# Mutating a nanobody against a YCII-related domain-containing protein

The target is a YCII-related domain-containing protein from Bacteroidota.

Target sequence: MSEKKHFYLKLVASRPTFAMDMNNEEKAIMQQHVAYWMDLMNQGKVIVFGPVFDPNGAFGVGIVEASSEEEVKTLIDNDPASKINHYEVYPMKAVLPAK

Starting nanobody, numbered sequentially along the chain: QVQLVESGGGSVQAGGSLRLSCAASGRTSSIVLMAWFRQAPGKERENVAVILWDGGRTYYAESVKGRFTISRDNAKNTVYLQMNSLKPEDTAVYYCAALAEGSGYNPLKPYESYWGQGTQVTVSS

Folding the sequences together gives this model.
């Protein structure tokens, strides 16, 4: 079994005003994007995800568990949002709450 | 649902001042930020200023820094844009916008945007 690692994923909008002025096609893609991340979370691959409301431009964040950077690239490539927005990816060490 | 109504637009000579107001009603507890945009004839709509509902952090476009001030009155659910030292290039329709958290029963829409109808600002030389 592969050891699970953690990655910080930042979804950078195509323009600073994206969250405010999406057209209908962009809105539909972003709804599919959220459904995709909800499914990943239900599979146990996502620690947390959601929008960050930065006044300089809102962006998305996801923290994932994955075995490799290649697995993360596959997750990103399958995200409908990658058609219109851009991911930045960083490896990280996660400190998680005790159970 | 959020409804936004702008007021305070009008005509003024260069160097003058105007104060725009945007009153929010409806699901106002869901608002996370409010913003002013403007659109001049033949130009794309541009962001002018943003204010976070919590904490009050602000953003201004470079073209208006030092001249315009965004502020809020939480008791009235109202946001203001104080426009000083107005220039002819500030002539535009000004729009109020809000970004609000989506309702909990539709998790596929974590936020929504709402827009006012706009108010005309005309600055003559």

All structures here are predicted, and every statement about binding is inferred from them rather than measured.

## Step 1: L52R

The nanobody's L52, in CDR2, rests against P55 in a target loop. The predicted affinity conferred by L52R exceeds that of the starting design, and the variant becomes the template.

Arginine keeps the P55 contact, plausibly through its aliphatic stem. Elsewhere, nanobody L33 gains target F53 and P55, and nanobody A35 reaches target M20. The benefit may come from this closer seating of the surrounding residues.

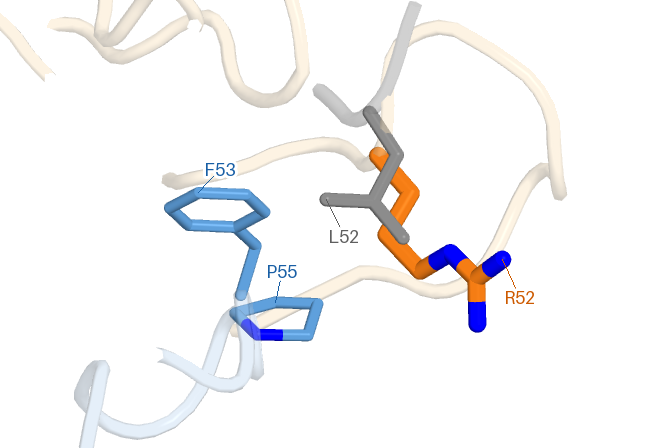
L52R near target F53 and P55, with the old side chain gray, the new one orange and target residues blue. Each close-up shows one of several predicted models, with close polar atoms joined by dashes; the text follows the consensus of the predictions, so the two can differ.

## Step 2: Y111R

Y111, in CDR3, lies against target A19, M22, P51 and F53. In the model, Y111R pushes binding sharply downward, and the template stands.

Arginine retains only F53. The nanobody shifts, its L108 meeting target F49 while its V32 and L33 leave the F53–P55 loop. A flexible, charged chain is probably a poor substitute for an aromatic ring among these nonpolar residues.

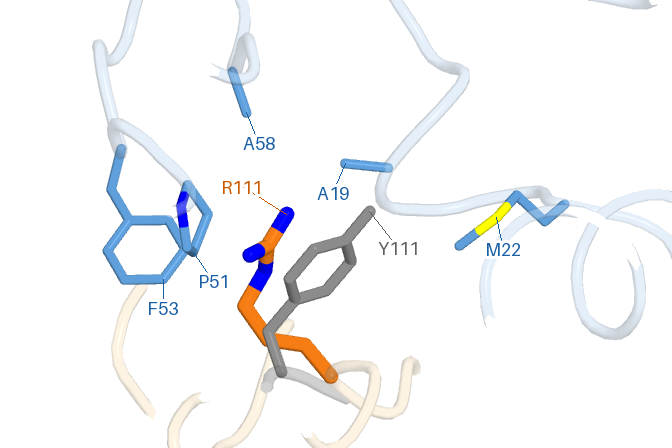
Y111R with target A19, M22, P51 and F53.

## Step 3: Y59R and Y111G

Y59 of CDR2 covers target P55 and N56, while Y111 occupies the patch around target P51 and F53. Of the template and this double mutant, the better predicted binder is the template, by a wide margin.

R59 keeps both partners, but G111 makes no lasting contact, and nanobody L108 and K109 lose target Q31. Removing the ring at 111 is the likelier cause, given step 2, although Y59R is not tested alone.

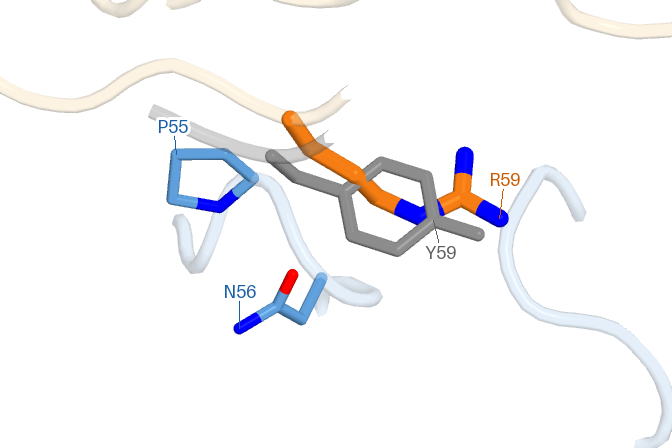
Y59R beside target P55 and N56.

## Step 4: R57P and E101D

R57 of CDR2 only grazes target P55, and E101 of CDR3 leans on target F53. The computed affinity conferred by R57P with E101D trails that of the template, so neither is kept.

P57 still skims P55, the shorter D101 no longer holds F53, and nanobody L108 and K109 part from target Q31. Lost reach at 101 or a proline-constrained CDR2 could each be responsible.

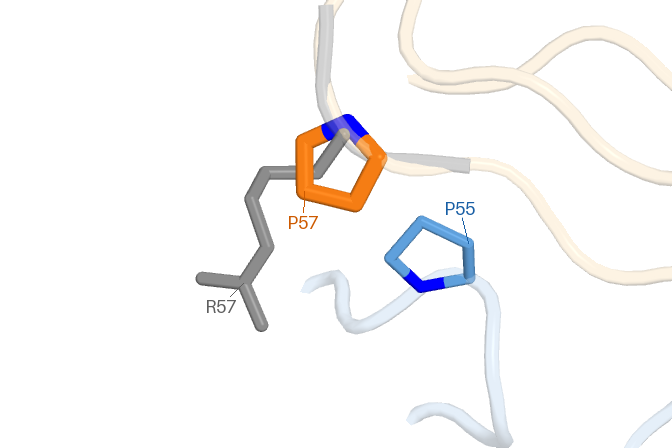
R57P next to target P55.

## Step 5: L108V and S113G

In CDR3, L108 meets the target helix at Q31, V34 and A35, while S113 touches target M20 and hydrogen-bonds to its backbone. Together, L108V and S113G push predicted binding far downward and are dropped.

V108 reaches only V34, and G113 loses the hydrogen bond and most of its hold on M20. Nanobody E101, K109 and Y111 also give up target F53, Q31 and M22, respectively. Loosening two parts of CDR3 at once may unsettle the whole loop.

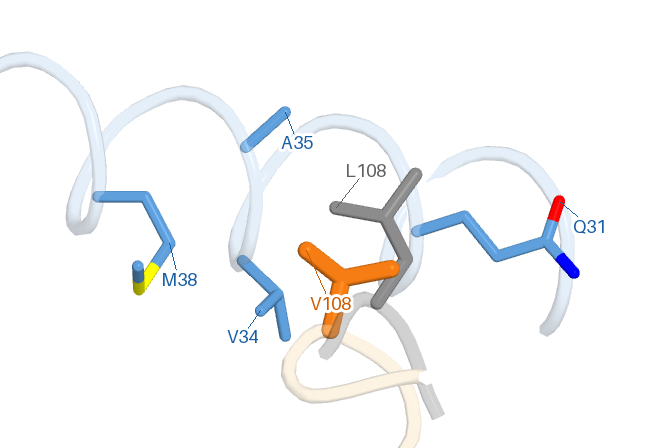
L108V facing target Q31, V34, A35 and M38.

## Step 6: K109N

K109 of CDR3 lies along target Q31. Between the template and the K109N variant, the model favors the template as a binder.

The shorter asparagine hardly reaches Q31. Nanobody L108 also loses Q31, L33 loses target M20, and W115 loses its hydrogen bond to the M20 backbone. Lysine may help steady CDR3 here, though its local contact does not explain the distant losses.

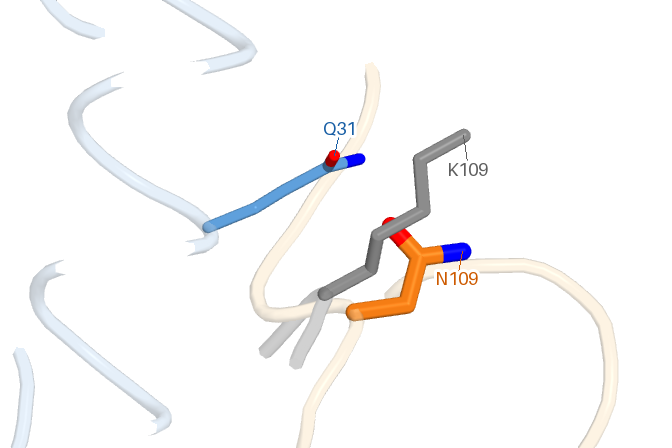
K109N beside target Q31.

## Step 7: P107L and L108Y

P107 of CDR3 brushes target V34, and its neighbor L108 contacts target Q31, V34 and A35. The predicted affinity conferred by P107L with L108Y falls below that of the template, which is retained.

L107 finds target F49, Y108 keeps Q31 and V34, and the nanobody changes position. Its R52 gains a hydrogen bond to the target N56 backbone, and its F37 meets target D21. However, its L33 and V50 leave target P55, and L33 also leaves F53. The new contacts apparently fail to repay the lost nonpolar packing.

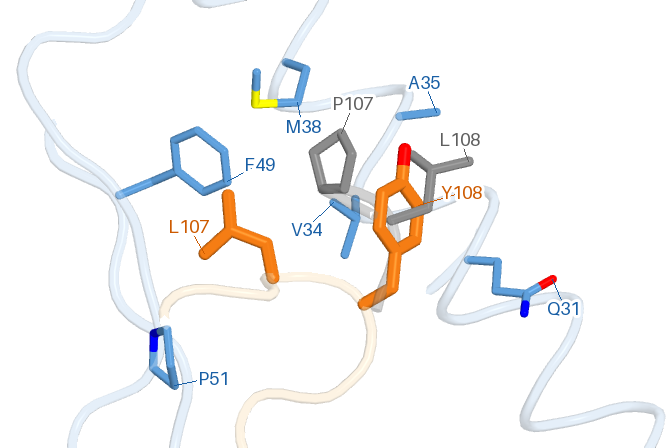
P107L and L108Y with target Q31, V34, A35 and F49.

## Step 8: L33F and L108W

L33 of CDR1 bridges target M20, F53 and P55, while L108 sits on the helix bearing target V34. Basically, L33F with L108W drives expected binding steeply downward, and the template is unchanged.

The prediction yields no reliable arrangement of the complex, so no new contacts can be assigned. Either larger ring could crowd the interface.

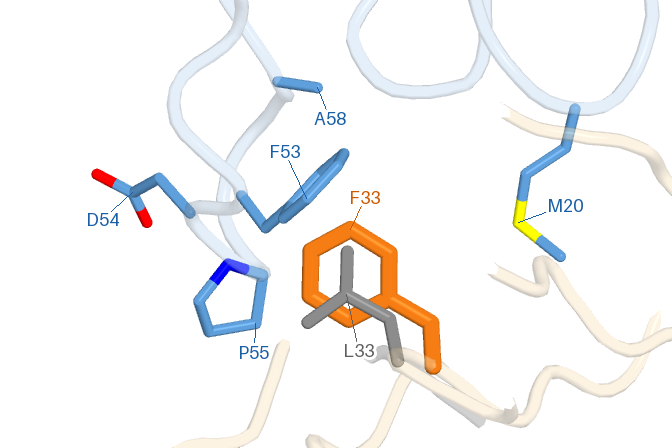
L33F among target M20, F53 and P55.

## Step 9: L108A and P110L

L108 contacts target Q31, V34 and A35, and nearby P110 lies between V34 and P51 of a target strand. Of the template and this double mutant, the better predicted binder is the mutant, which becomes the new template.

A108 touches only Q31, while L110 keeps V34 and P51. Leucine may fill the space between helix and strand more fully, and replacing proline may let the loop relax. Neither mutation is isolated, but a large side chain at 108 appears dispensable in this setting.

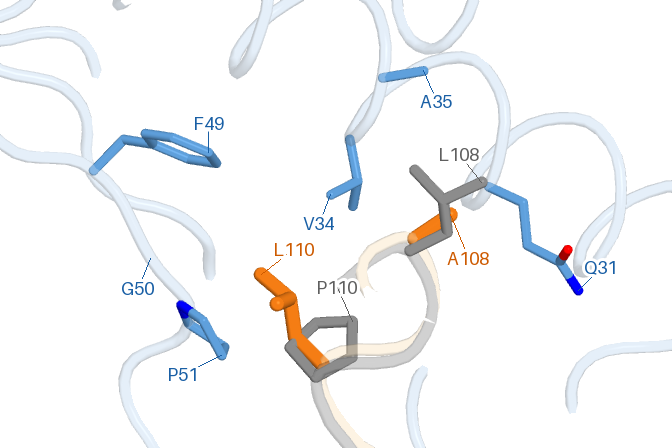
L108A and P110L with target Q31, V34, A35 and P51.

## Step 10: S113G

This mutation, seen earlier alongside L108V, now acts alone on the serine that contacts target M20 and hydrogen-bonds to its backbone. The modelled affinity conferred by S113G trails that of the template, so serine stays.

Glycine only skims target A19 and M20, and nanobody A108 slips off target Q31. The lost hydrogen bond and added flexibility are likely causes, and they may account for part of the decline in step 5.

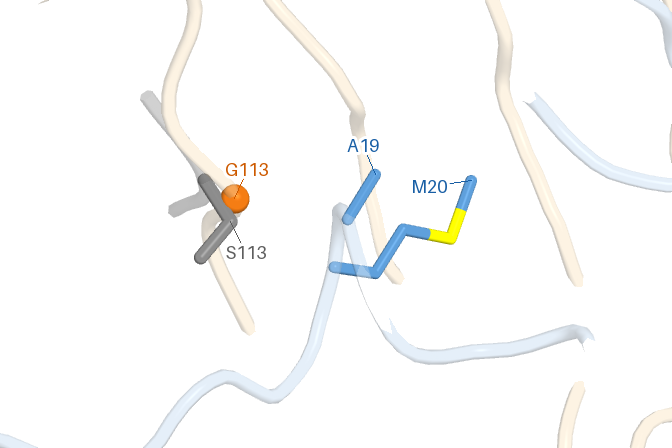
S113G near target A19 and M20.

## Step 11: K109R and L110R

K109 touches target Q31, and L110 nestles against target V34 and P51. The two arginine mutations push computed binding strongly downward and are not carried forward.

R109 makes only glancing contact with Q31, and R110 finds no stable partner. Nanobody L33 loses target M20 and P55, and E101 loses target F53. A charge at the nonpolar site of 110 is the more obvious mismatch, though K109R may contribute.

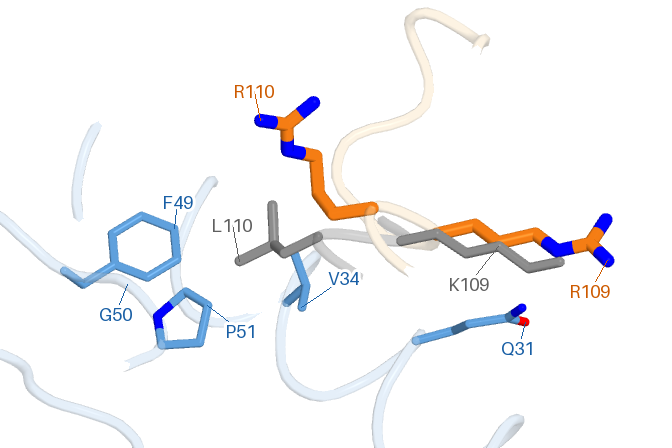
K109R and L110R with target Q31, V34 and P51.

## Step 12: P107F

P107 sits just within reach of target V34 and M38. Of the template and the P107F variant, the template is expected to bind better and remains in place.

Phenylalanine settles against M38, but nanobody A108 loses target Q31. Proline may matter more for shaping CDR3 than for touching the target, which would also fit step 7.

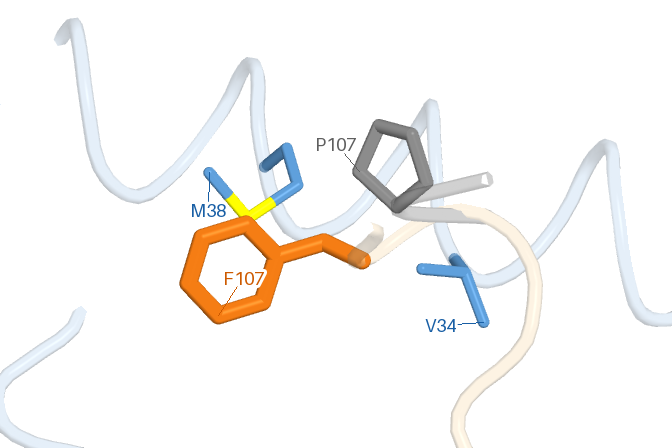
P107F beside target V34 and M38.

## Step 13: A97R

A97, at the base of CDR3, makes slight contact with target M20. The predicted affinity conferred by A97R lies far below that of the template, and alanine is kept.

Arginine forms a hydrogen bond to the M20 backbone, but nanobody W115 loses its own bond there. Nanobody S113 no longer packs against M20, and E101 leaves target F53. The long side chain seems to displace partners that already suit this site.

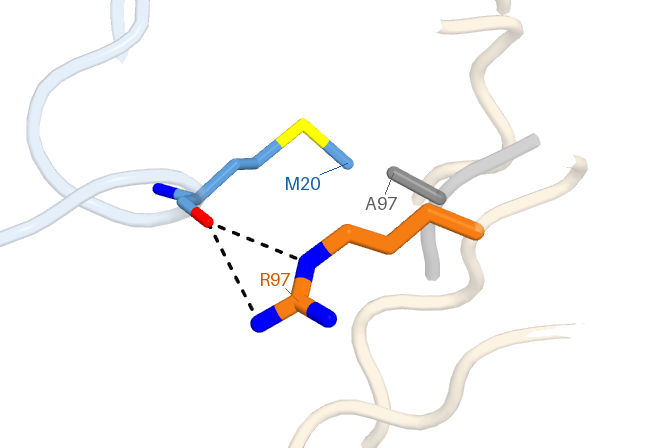
A97R next to target M20.

## Step 14: V50W

V50 of CDR2 is one of the residues cradling target P55. In the prediction, V50W sends binding sharply downward, so valine remains.

Tryptophan touches P55 and extends to N56, and nanobody P107 gains target M38. Yet nanobody L33 and Y59 both lose P55, and L33 loses F53. The indole probably props the target loop away from its other partners.

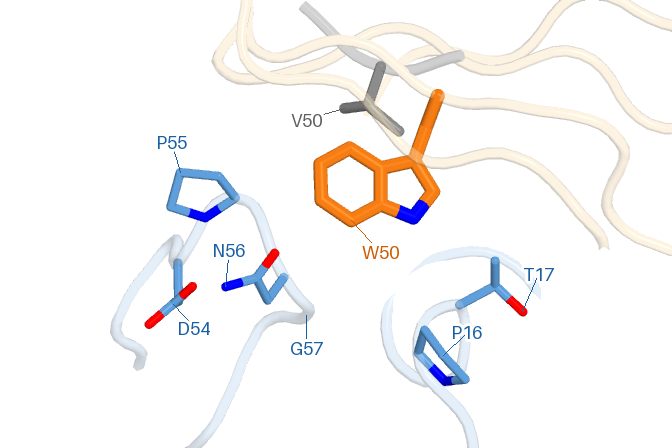
V50W with target D54, P55 and N56.

## Step 15: L99R

L99 of CDR3 sits among target A19, M20 and F53. Of the template and the L99R variant, the template is by far the better predicted binder and is retained.

No trustworthy binding geometry emerges for the variant. Burying a long, charged side chain in this nonpolar cluster is likely too costly.

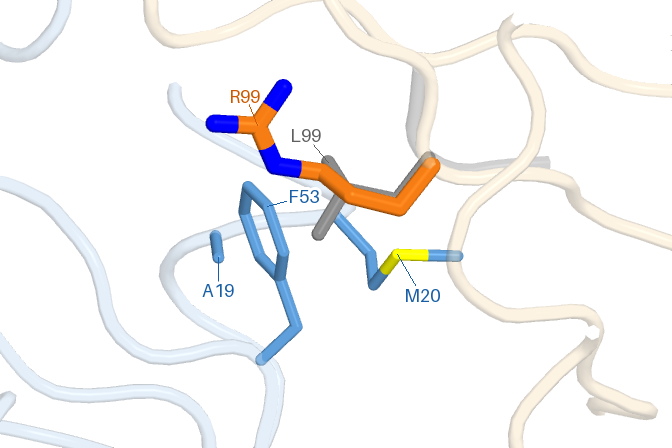
L99R among target A19, M20 and F53.

## Step 16: R52W

R52, introduced in step 1, rests on target P55. The computed affinity conferred by R52W trails that of the template by a large margin, so arginine stays.

Tryptophan spreads over target F53, D54 and P55, but nanobody L33, V50 and Y59 lose F53, P55 and N56, respectively. As at position 50, a broad, rigid ring seems to gain contacts at its neighbors' expense.

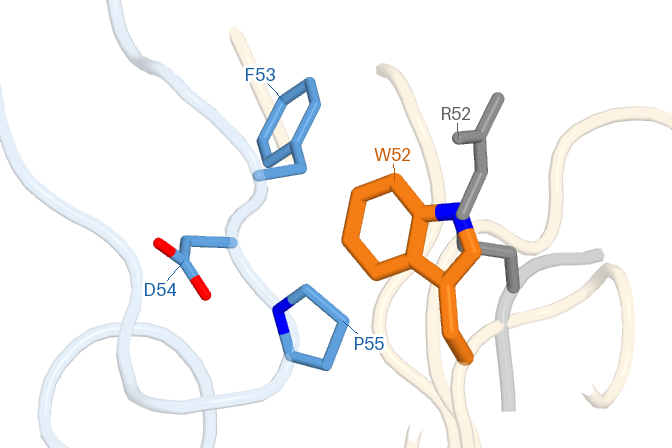
R52W against target F53, D54 and P55.

## Step 17: L99V

L99 again is the site, in contact with target A19, M20 and F53. L99V pushes predicted binding upward, and the variant becomes the template.

Valine keeps M20 and F53 but releases A19, and nanobody E101 leaves F53. In exchange, nanobody V50 reaches M20 and R52 hydrogen-bonds to the F53 backbone. A smaller side chain that is still nonpolar may let the two surfaces close together.

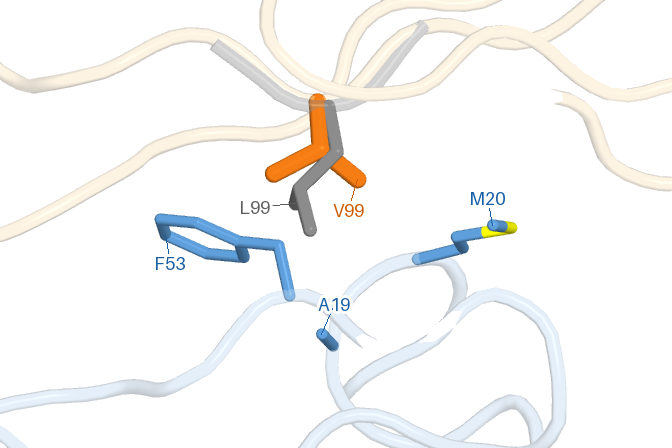
L99V with target A19, M20 and F53.

## The resulting design

The best design overall carries L52R, L99V, L108A and P110L. It is predicted to bind far better than the starting nanobody, and its interface is modelled with confidence.

Final sequence: QVQLVESGGGSVQAGGSLRLSCAASGRTSSIVLMAWFRQAPGKERENVAVIRWDGGRTYYAESVKGRFTISRDNAKNTVYLQMNSLKPEDTAVYYCAAVAEGSGYNPAKLYESYWGQGTQVTVSS

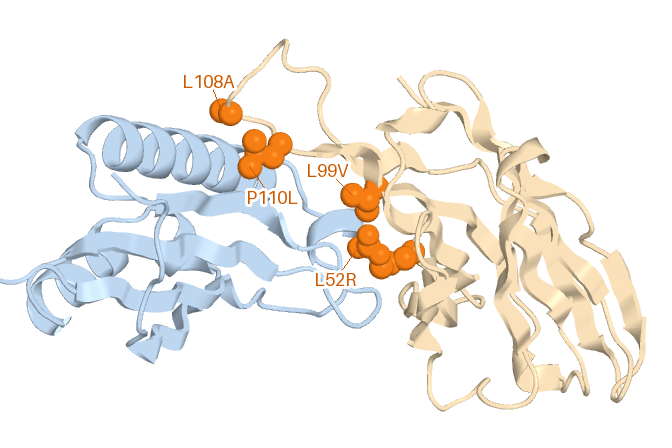
The final complex, with the target pale blue, the nanobody pale orange and side chains that differ from the start as orange spheres.

## What this target wants from a binder

The predictions favor close, largely nonpolar packing around target M20 and the F53–P55 loop. Nanobody L33, V50 and V99 supply modest aliphatic side chains there, while the aromatic Y111 spans target A19, M22, P51 and F53. Position 110 suits a nonpolar residue against target V34 and P51, with leucine favored when paired with alanine at 108.

Polar groups are favored where they complement this packing. Nanobody S113 and W115 hydrogen-bond to the target M20 backbone, and R52 to the F53 backbone. In the final model, nanobody R57 also forms a salt bridge with target D54, and N106 hydrogen-bonds to target Q31. Keeping A97, P107 and K109 is preferred over the replacements tried.

The predictions argue against arginine at 97, 99 or 111, and probably 110, against tryptophan at 50 or 52, and against glycine at 113. On this surface, a new contact tends to be a poor trade when it costs neighboring residues their hold on target M20, F53 or P55.